# Mutating a minibinder against a germin-like protein

The starting design is a 92-residue minibinder docked on a germin-like protein from fabids.

Target: MVWPATHQNAVGSKVTPVTATQIAGLNTLGISIVRIDYAPWGINPPHTHPRATEILTVLEGSLEVGFVTTNPENRHITKVLQKGDVFVFPVGLIHYQRNVGNRNVIAIAALSSQNPGVITIANAVFGSKPRIASDILVKAFQLDQHVINNIQSKF

Starting binder: QDDDDDDDGLREYTADEFAALLRKYAKGYDDDADYSFESLFDFLEDNDSKIYKYDDDPDSDSDALEIILFLLAAAFGAIREFDDDDDDFRRR

Structure prediction before any mutation:
């Protein structure tokens, strides 16, 4: 069962910071490391790290990953990773992952900043405080007013 | 086939290709750091890993590959730290 993207943890993934026991010299590079656990069909929803490149390595299971390039091309680059595979998410681009199986997936990711930032797209666009005026979102998403109102009520 | 000769935007490396690239960039670093890179390369080979990197500008790849090298070494260091408390983890 895949949870809709109403909250990061409600979507079937969990991101855990890893306390680095460092190889000598690596801790001076300003790197942060996370472990990511994905329940069956769980996602890490579309998000960006504004200040870091991210590398992800799959430790267990099969993981779909993807990102979208900048305008005007908006290319959707995606792969299904197996255990041991590595994928590089370019800094600032919107990206996501999805467990494509019925077993847990474990990944490790390293980010090129101790302060990479995280912007989860749905929370930023629909859940800001104060809200972005809904008429802006109606135009931007080309959706009916009541659809935008409903989405904003969930974030 | 389409006109994708320049759709090398997503570059795929085998473990051997990637190790060769990383050794090129590792040469500017301390020999002690090299032993940690060798363990990383063994991990990639043991899993027949594929490494995927987007190349939208081939003229500026060297700095990105250095960052990738250090991020992978850091991730692998975390993997090894995670495994030291659980020797059953190495069974497959």
């Amino acid at each position: 069962m895949v949870w809709p993207a109403t909250h990061q943890n409600a979507v079937g993934s969990k991101v855990t910071p890893v306390t680095a026991t460092q190889i000598a010299g690596l801790n001076t590079l300003g790197i942060s490391i996370v472990r990511i656990d994905y329940a069956p069909w769980g996602i890490n929803p579309p998000h960006t790290h504004p200040r870091a490149t991210e590398i992800l390595t799959v430790l267990e299971g099969s993981l779909e990953v993807g990102f979208v390039t900048t305008n005007p091309e908006n290319r959707h680059i995606t792969k299904v990773l197996q255990k041991g595979d590595v994928f590089v998410f370019p800094v600032g681009l919107i990206h996501y992952q999805r467990n494509v199986g019925n077993r847990n997936v474990i990944a490790i990711a390293a980010l090129s900043s101790q302060n990479p930032g995280v912007i989860t797209i749905a929370n930023a666009v629909f859940g800001s405080k104060p809200r972005i005026a809904s008429d802006i979102l109606v135009k931007a998403f080309q959706l009916d007013q009541h659809v935008i109102n409903n989405i904003q009520s969930k974030f | 086939q389409d006109d994708d000769d320049d759709d090398d935007g997503l570059r795929e490396y085998t473990a051997d290709e990637f190790a060769a690239l990383l050794r090129k960039y590792a040469k500017g670093y301390d020999d002690d750091a090299d032993y940690s890179f060798e363990s990383l390369f063994d991990f990639l080979e043991d899993n027949d890993s594929k490494i995927y990197k987007y190349d939208d500008d081939p003229d500026s790849d060297s700095d990105a590959l250095e960052i990738i090298l250090f991020l992978l070494a850091a991730a692998f260091g975390a993997i090894r730290e995670f495994d030291d408390d659980d020797d059953d983890f190495r069974r497959r």

The binder's second strand pairs with the target's strand at Val86 and Val88, laying binder Tyr52 and Tyr54 against the neighboring side chains. Its third helix covers a hydrophobic patch that includes target Ile31, Ile33 and Ile55.

All structures and binding outcomes here are computed, not measured. Mutations are always in the binder, and each design is compared with the template, meaning the best design so far.

## Design 1: Ala75Leu, Glu81Lys, Phe82Glu

If you make these mutations, predicted binding stays put. In helix 3, Leu75 packs against target Ile108, Ala109 and Ala110, where alanine made only glancing contacts, and Lys81 reaches target Gln22. However, Glu82 gives up most of phenylalanine's contact with target Arg35, despite the complementary charge. Gains and losses may cancel, and the template stays.

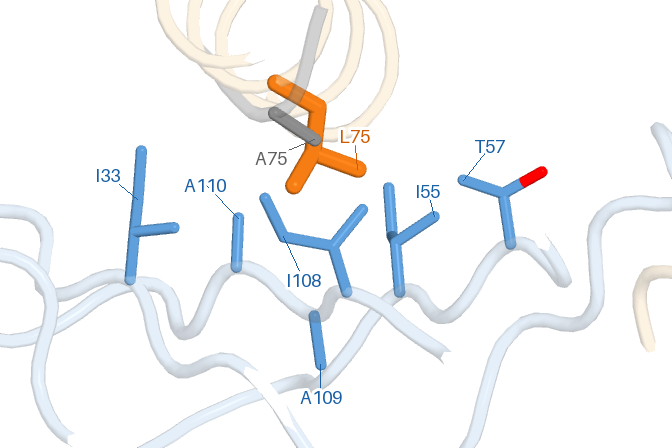
Ala75Leu near target Ile108, Ala109 and Ala110, with the old side chain gray, the new one orange and target residues blue. Each close-up shows one of several predicted models, with close polar atoms joined by dashes; only those that persist from model to model count as bonds in the text.

## Design 2: Tyr35Leu, Tyr52Phe, Arg92Thr

The model suggests that this set severely hinders recognition, and it finds no reliable binding pose. Binder Tyr52 normally rests on target Lys79, Leu81 and Phe87, and phenylalanine removes only its hydroxyl. The other two positions are loop residues without steady target contacts. The hydroxyl might matter, or Tyr35 might support the binder's fold.

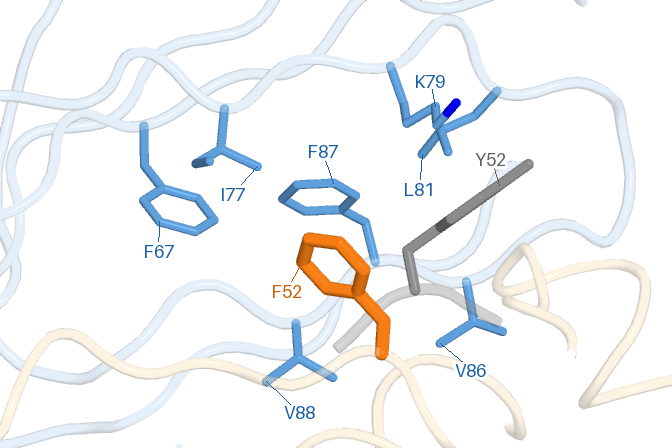
Tyr52Phe laid onto the template's pose, near target Lys79, Leu81 and Phe87.

## Design 3: Gln1Asp, Phe70Leu, Glu81Lys

This variant is predicted to bind about as tightly as the template. Binder Phe70 lies against target Leu26 and Leu29, and the smaller leucine loses both contacts, which suggests they are dispensable. Neither Asp1 at the terminus nor Lys81 holds on to the target. Nothing is carried forward.

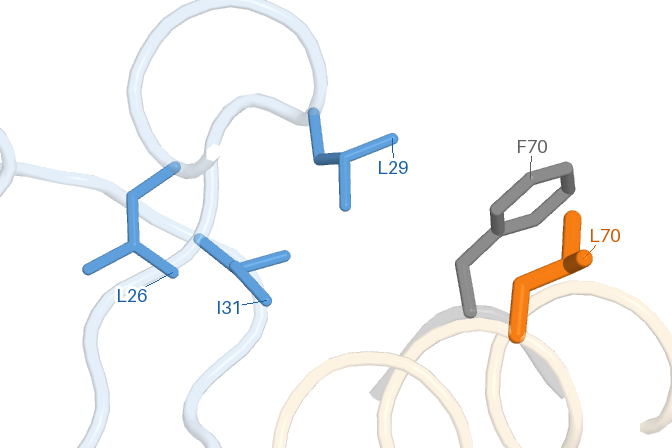
Phe70Leu beside target Leu26, Leu29 and Ile31.

## Design 4: Phe70Leu, Leu72Val

With this pair, the modeled binder appears to bind about as tightly. Leu70 again loses contact, and the shorter Val72 lets go of target Ile55 and Val86. The pose shifts, bringing binder Phe76 onto target Thr57, which may compensate. The starting design remains the template.

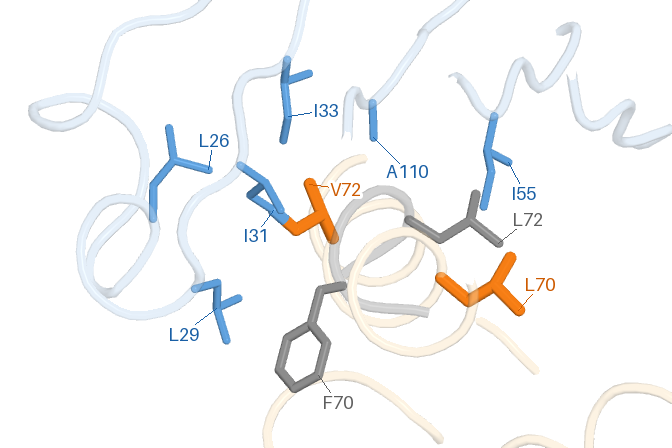
Leu72Val and Phe70Leu near target Leu26, Leu29 and Ile55, with the old binder laid onto the new pose.

## Design 5: Asp5Val, Ala73Tyr, Glu81Lys

Predicted affinity for this variant goes up. Binder Ala73 only grazes target Ile23 and Leu26, whereas tyrosine's broad ring packs on Ile23. Lys81 skims target Thr21 through Ile23, and Val5 makes no steady contact. Covering Ile23 is a plausible source of the gain, especially as Glu81Lys also appears in two neutral designs, but no mutation is tested alone. All three enter the template.

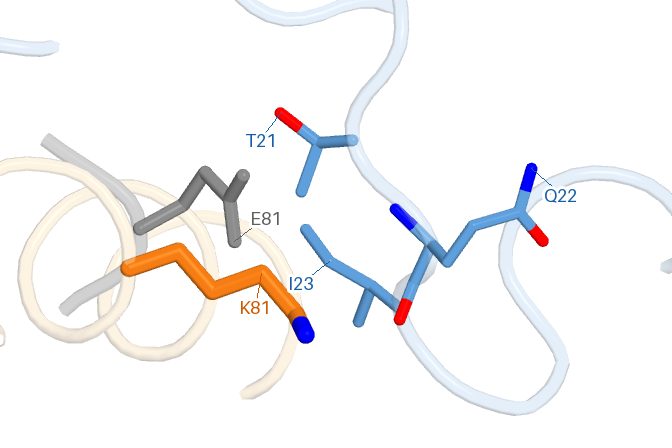
Glu81Lys alongside target Thr21, Gln22 and Ile23.

## Design 6: Ile51Val, Gly77Lys

If these two mutations were made, binding would probably improve, according to the model. Val51 keeps isoleucine's contact with target Val86 at the paired strands. In helix 3, Gly77 hardly reaches target Ile23, while lysine packs against it and hydrogen-bonds to the backbone of target Ala24. A long aliphatic stem with a polar tip suits that spot, and lysine also favors a helix more than glycine does. Either mutation could contribute, and both join the template.

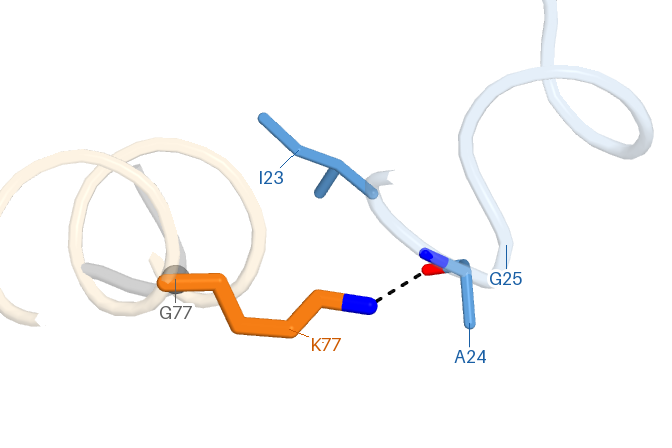
Gly77Lys next to target Ile23, Ala24 and Gly25.

## Design 7: Asn47Leu, Ile79Leu

Make this pair and predicted binding goes down sharply, leaving no dependable pose. In the template, binder Ile79 sits against target Leu59, while Asn47 in helix 2 has no steady contact. Leucine's different branching may fit poorly at 79, or losing the polar asparagine may disturb the end of helix 2.

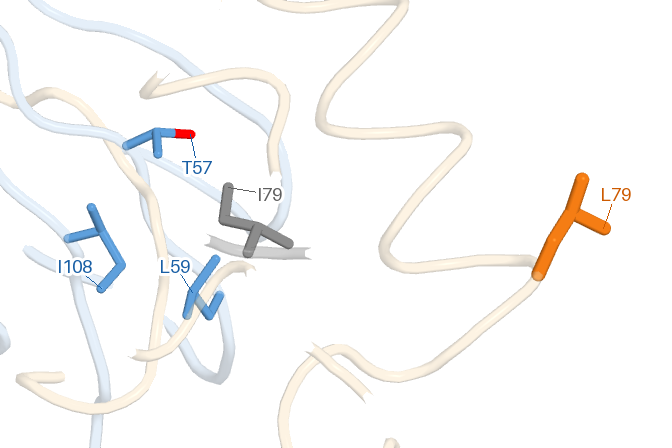
Ile79Leu laid onto the template's pose, near target Thr57, Leu59 and Ile108.

## Design 8: Asp8Asn, Asp30Ser, Glu45Lys

The model suggests that these mutations do little to recognition. Loop residue 8 trades a backbone hydrogen bond with target Arg75 for packing on target Ile77, and positions 30 and 45 stay off the interface. Binder Lys77 also loses its hydrogen bond, so that bond seems not to be essential. The template is unchanged.

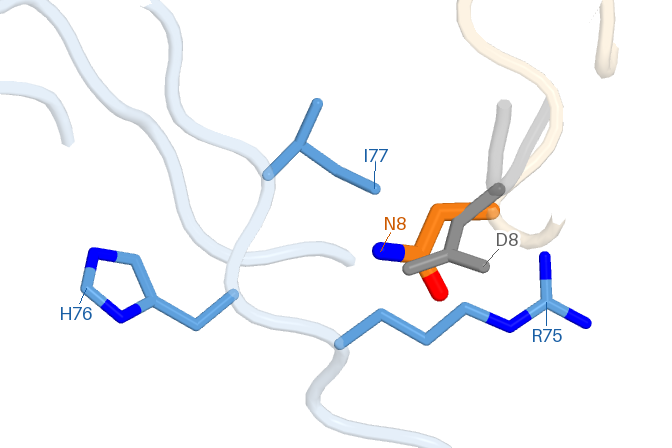
Asp8Asn near target Arg75, His76 and Ile77.

## Design 9: Tyr35Glu, Leu72Val

This variant is predicted to bind far more loosely than the template. The pose shifts, and binder residue 72 moves from target Val86 to Ile55. Position 35 has no steady contact before or after. Since Leu72Val is tolerated in design 4, albeit on an earlier template, and both designs replacing Tyr35 fare badly, I suspect that tyrosine has a structural role.

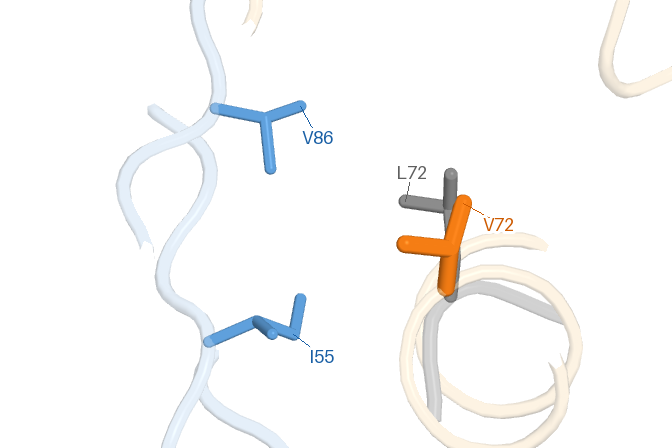
Leu72Val with target Ile55 and Val86.

## Design 10: Leu44Arg, Ser49Asn

With these mutations, the modeled binder appears to bind much less tightly. Arg44 packs on target Gly84, where leucine only brushed Val86. Asn49 swaps serine's hydrogen bond to the Gly84 backbone for bonds to target Asp85 and the backbone of Lys83. Those additions don't explain the drop, but binder Lys77 loses its hold on target Ile23 and Ala24. Replacing a hydrophobic residue in helix 2 with a charged one may also upset the binder's own packing.

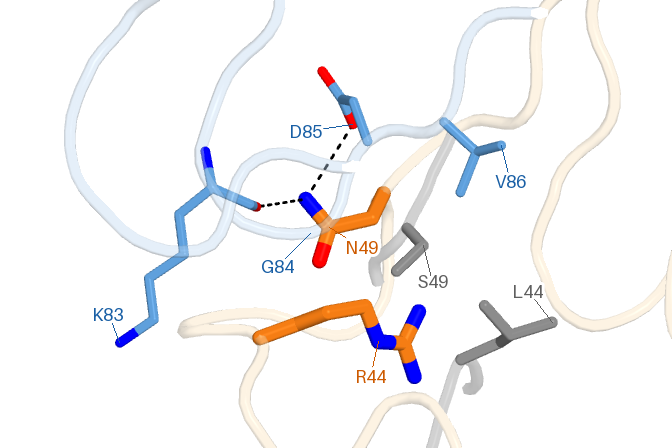
Ser49Asn and Leu44Arg beside target Lys83, Gly84, Asp85 and Val86.

## Design 11: Phe70Gln, Lys77Glu

Predicted affinity for this pair goes down. Polar Gln70 leaves target Leu29 and only grazes Ile31. Glu77 still packs on target Ile23 but cannot donate lysine's hydrogen bond to Ala24. Earlier designs tolerate losing either the ring or that bond, so the cost may come from losing both, or from putting glutamine and an acid beside a greasy surface.

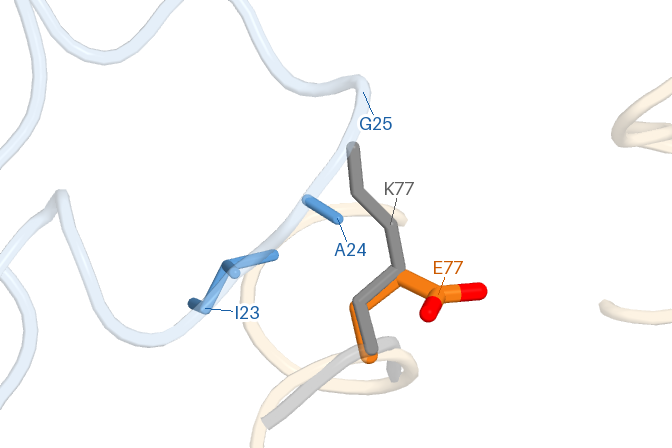
Lys77Glu next to target Ile23, Ala24 and Gly25.

## Design 12: Lys50Leu, Tyr52Leu, Asp85Asn

If these mutations were made, binding would probably be badly compromised, as the model cannot settle on a pose. Binder Lys50 and Tyr52 supply the backbone hydrogen bonds of the strand pairing, while binder Asp85 has no steady contact. Leucine could keep those bonds, but it lacks the flat ring that covers target Lys79, Leu81 and Phe87. Both designs replacing Tyr52 lose their pose, which hints that tyrosine itself matters, though each carries other mutations.

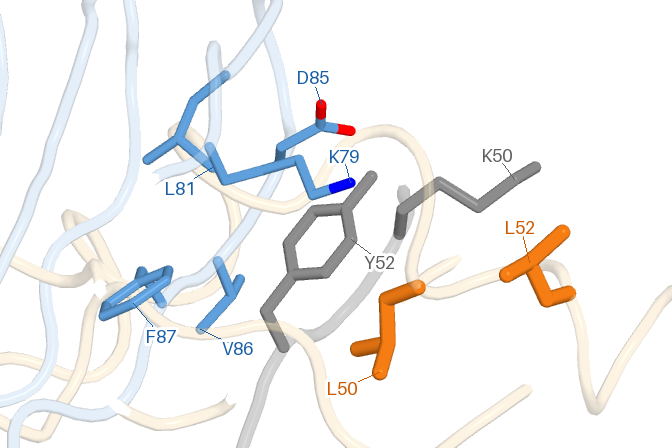
Tyr52Leu and Lys50Leu laid onto the template's pose, near target Lys79, Leu81, Asp85, Val86 and Phe87.

## Design 13: Asp61Val, Phe82Met

If you make this pair, predicted binding stays put. In the template, binder Phe82 touches target Val18 and Ile108. Flexible, hydrophobic methionine keeps Ile108 and exchanges Val18 for target Trp3 and Arg35, apparently an even trade. Loop position 61 stays clear of the target. Neither mutation is kept.

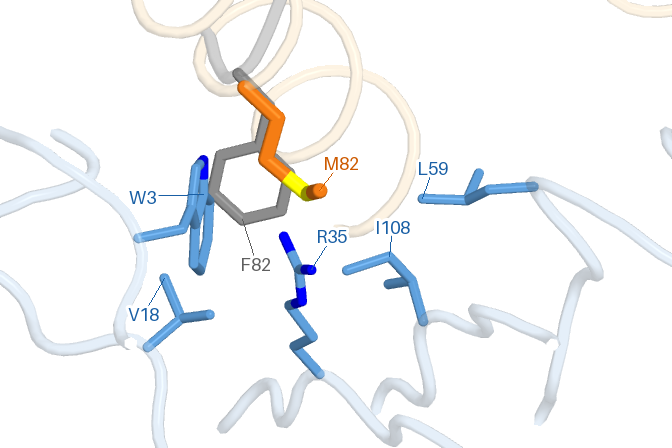
Phe82Met among target Trp3, Val18, Arg35, Leu59 and Ile108.

## Design 14: Ser39Leu, Asp63Ala

The model suggests that these mutations hinder recognition. Neither Ser39 in helix 2 nor Asp63 in the loop before helix 3 has a steady target contact, and nor do their replacements. Binder Lys77 loses its hydrogen bond, but that also happens in neutral design 8, so the contacts leave this result unexplained.

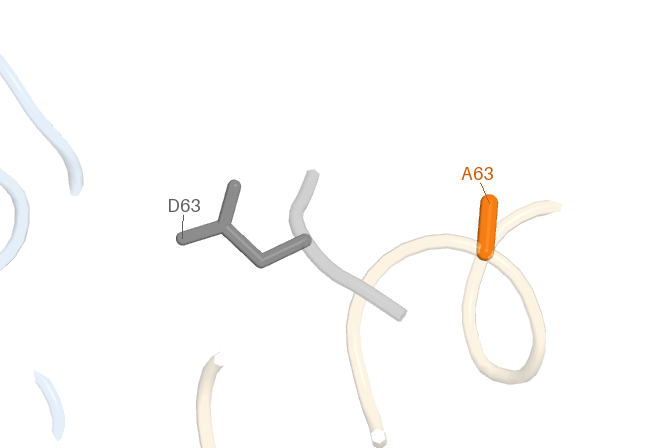
Asp63Ala with the old binder laid onto the new pose and no target residue close enough to draw.

## Design 15: Asp57Ser, Leu71Ala

This variant is predicted to bind more loosely than the template. Binder Leu71 nestles among target Ile31, Thr53, Ile55, Ala110, Leu111 and Ser112, whereas alanine reaches only Ile55. Loop position 57 makes no steady contact either way, so an underfilled, largely hydrophobic pocket is the likely cause.

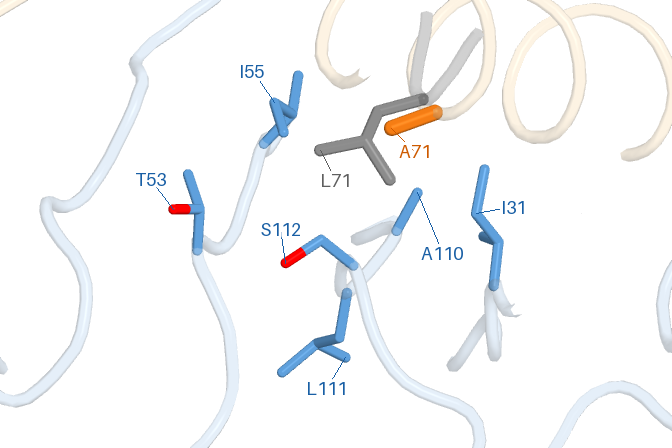
Leu71Ala among target Ile31, Thr53, Ile55, Ala110, Leu111 and Ser112.

## What the predictions favor

The best is design 6, carrying Asp5Val, Ile51Val, Ala73Tyr, Gly77Lys and Glu81Lys. It is predicted to bind far better than the start, with a confidently modeled interface.

Final binder: QDDDVDDDGLREYTADEFAALLRKYAKGYDDDADYSFESLFDFLEDNDSKVYKYDDDPDSDSDALEIILFLLYAAFKAIRKFDDDDDDFRRR

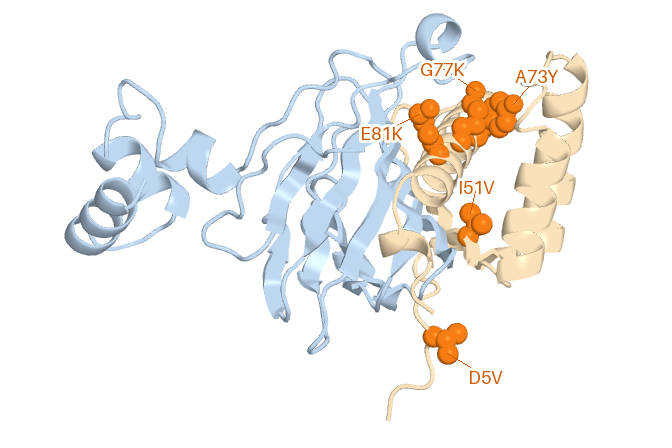
The final complex, with the target pale blue, the binder pale orange and side chains that differ from the start as orange spheres.

The predictions favor a binder that pairs a strand with target Val86 and Val88, keeping tyrosines at binder positions 52 and 54, although 54 is untested. On helix 3, they favor a hydrophobic side chain as large as leucine at 71 and retaining isoleucine at 79, against target Leu59. Both improving designs add larger side chains facing target Ile23, tyrosine at 73 and lysine at 77. Binder position 82 is more forgiving, and 70 tolerates leucine.

Avoid shrinking binder Leu71, combining glutamine at 70 with an acid at 77, or pairing Leu44Arg with Ser49Asn. Be wary of replacing binder Tyr52 or Tyr35, even though the latter has no steady target contact. Because every design changes several residues, these preferences remain inferences.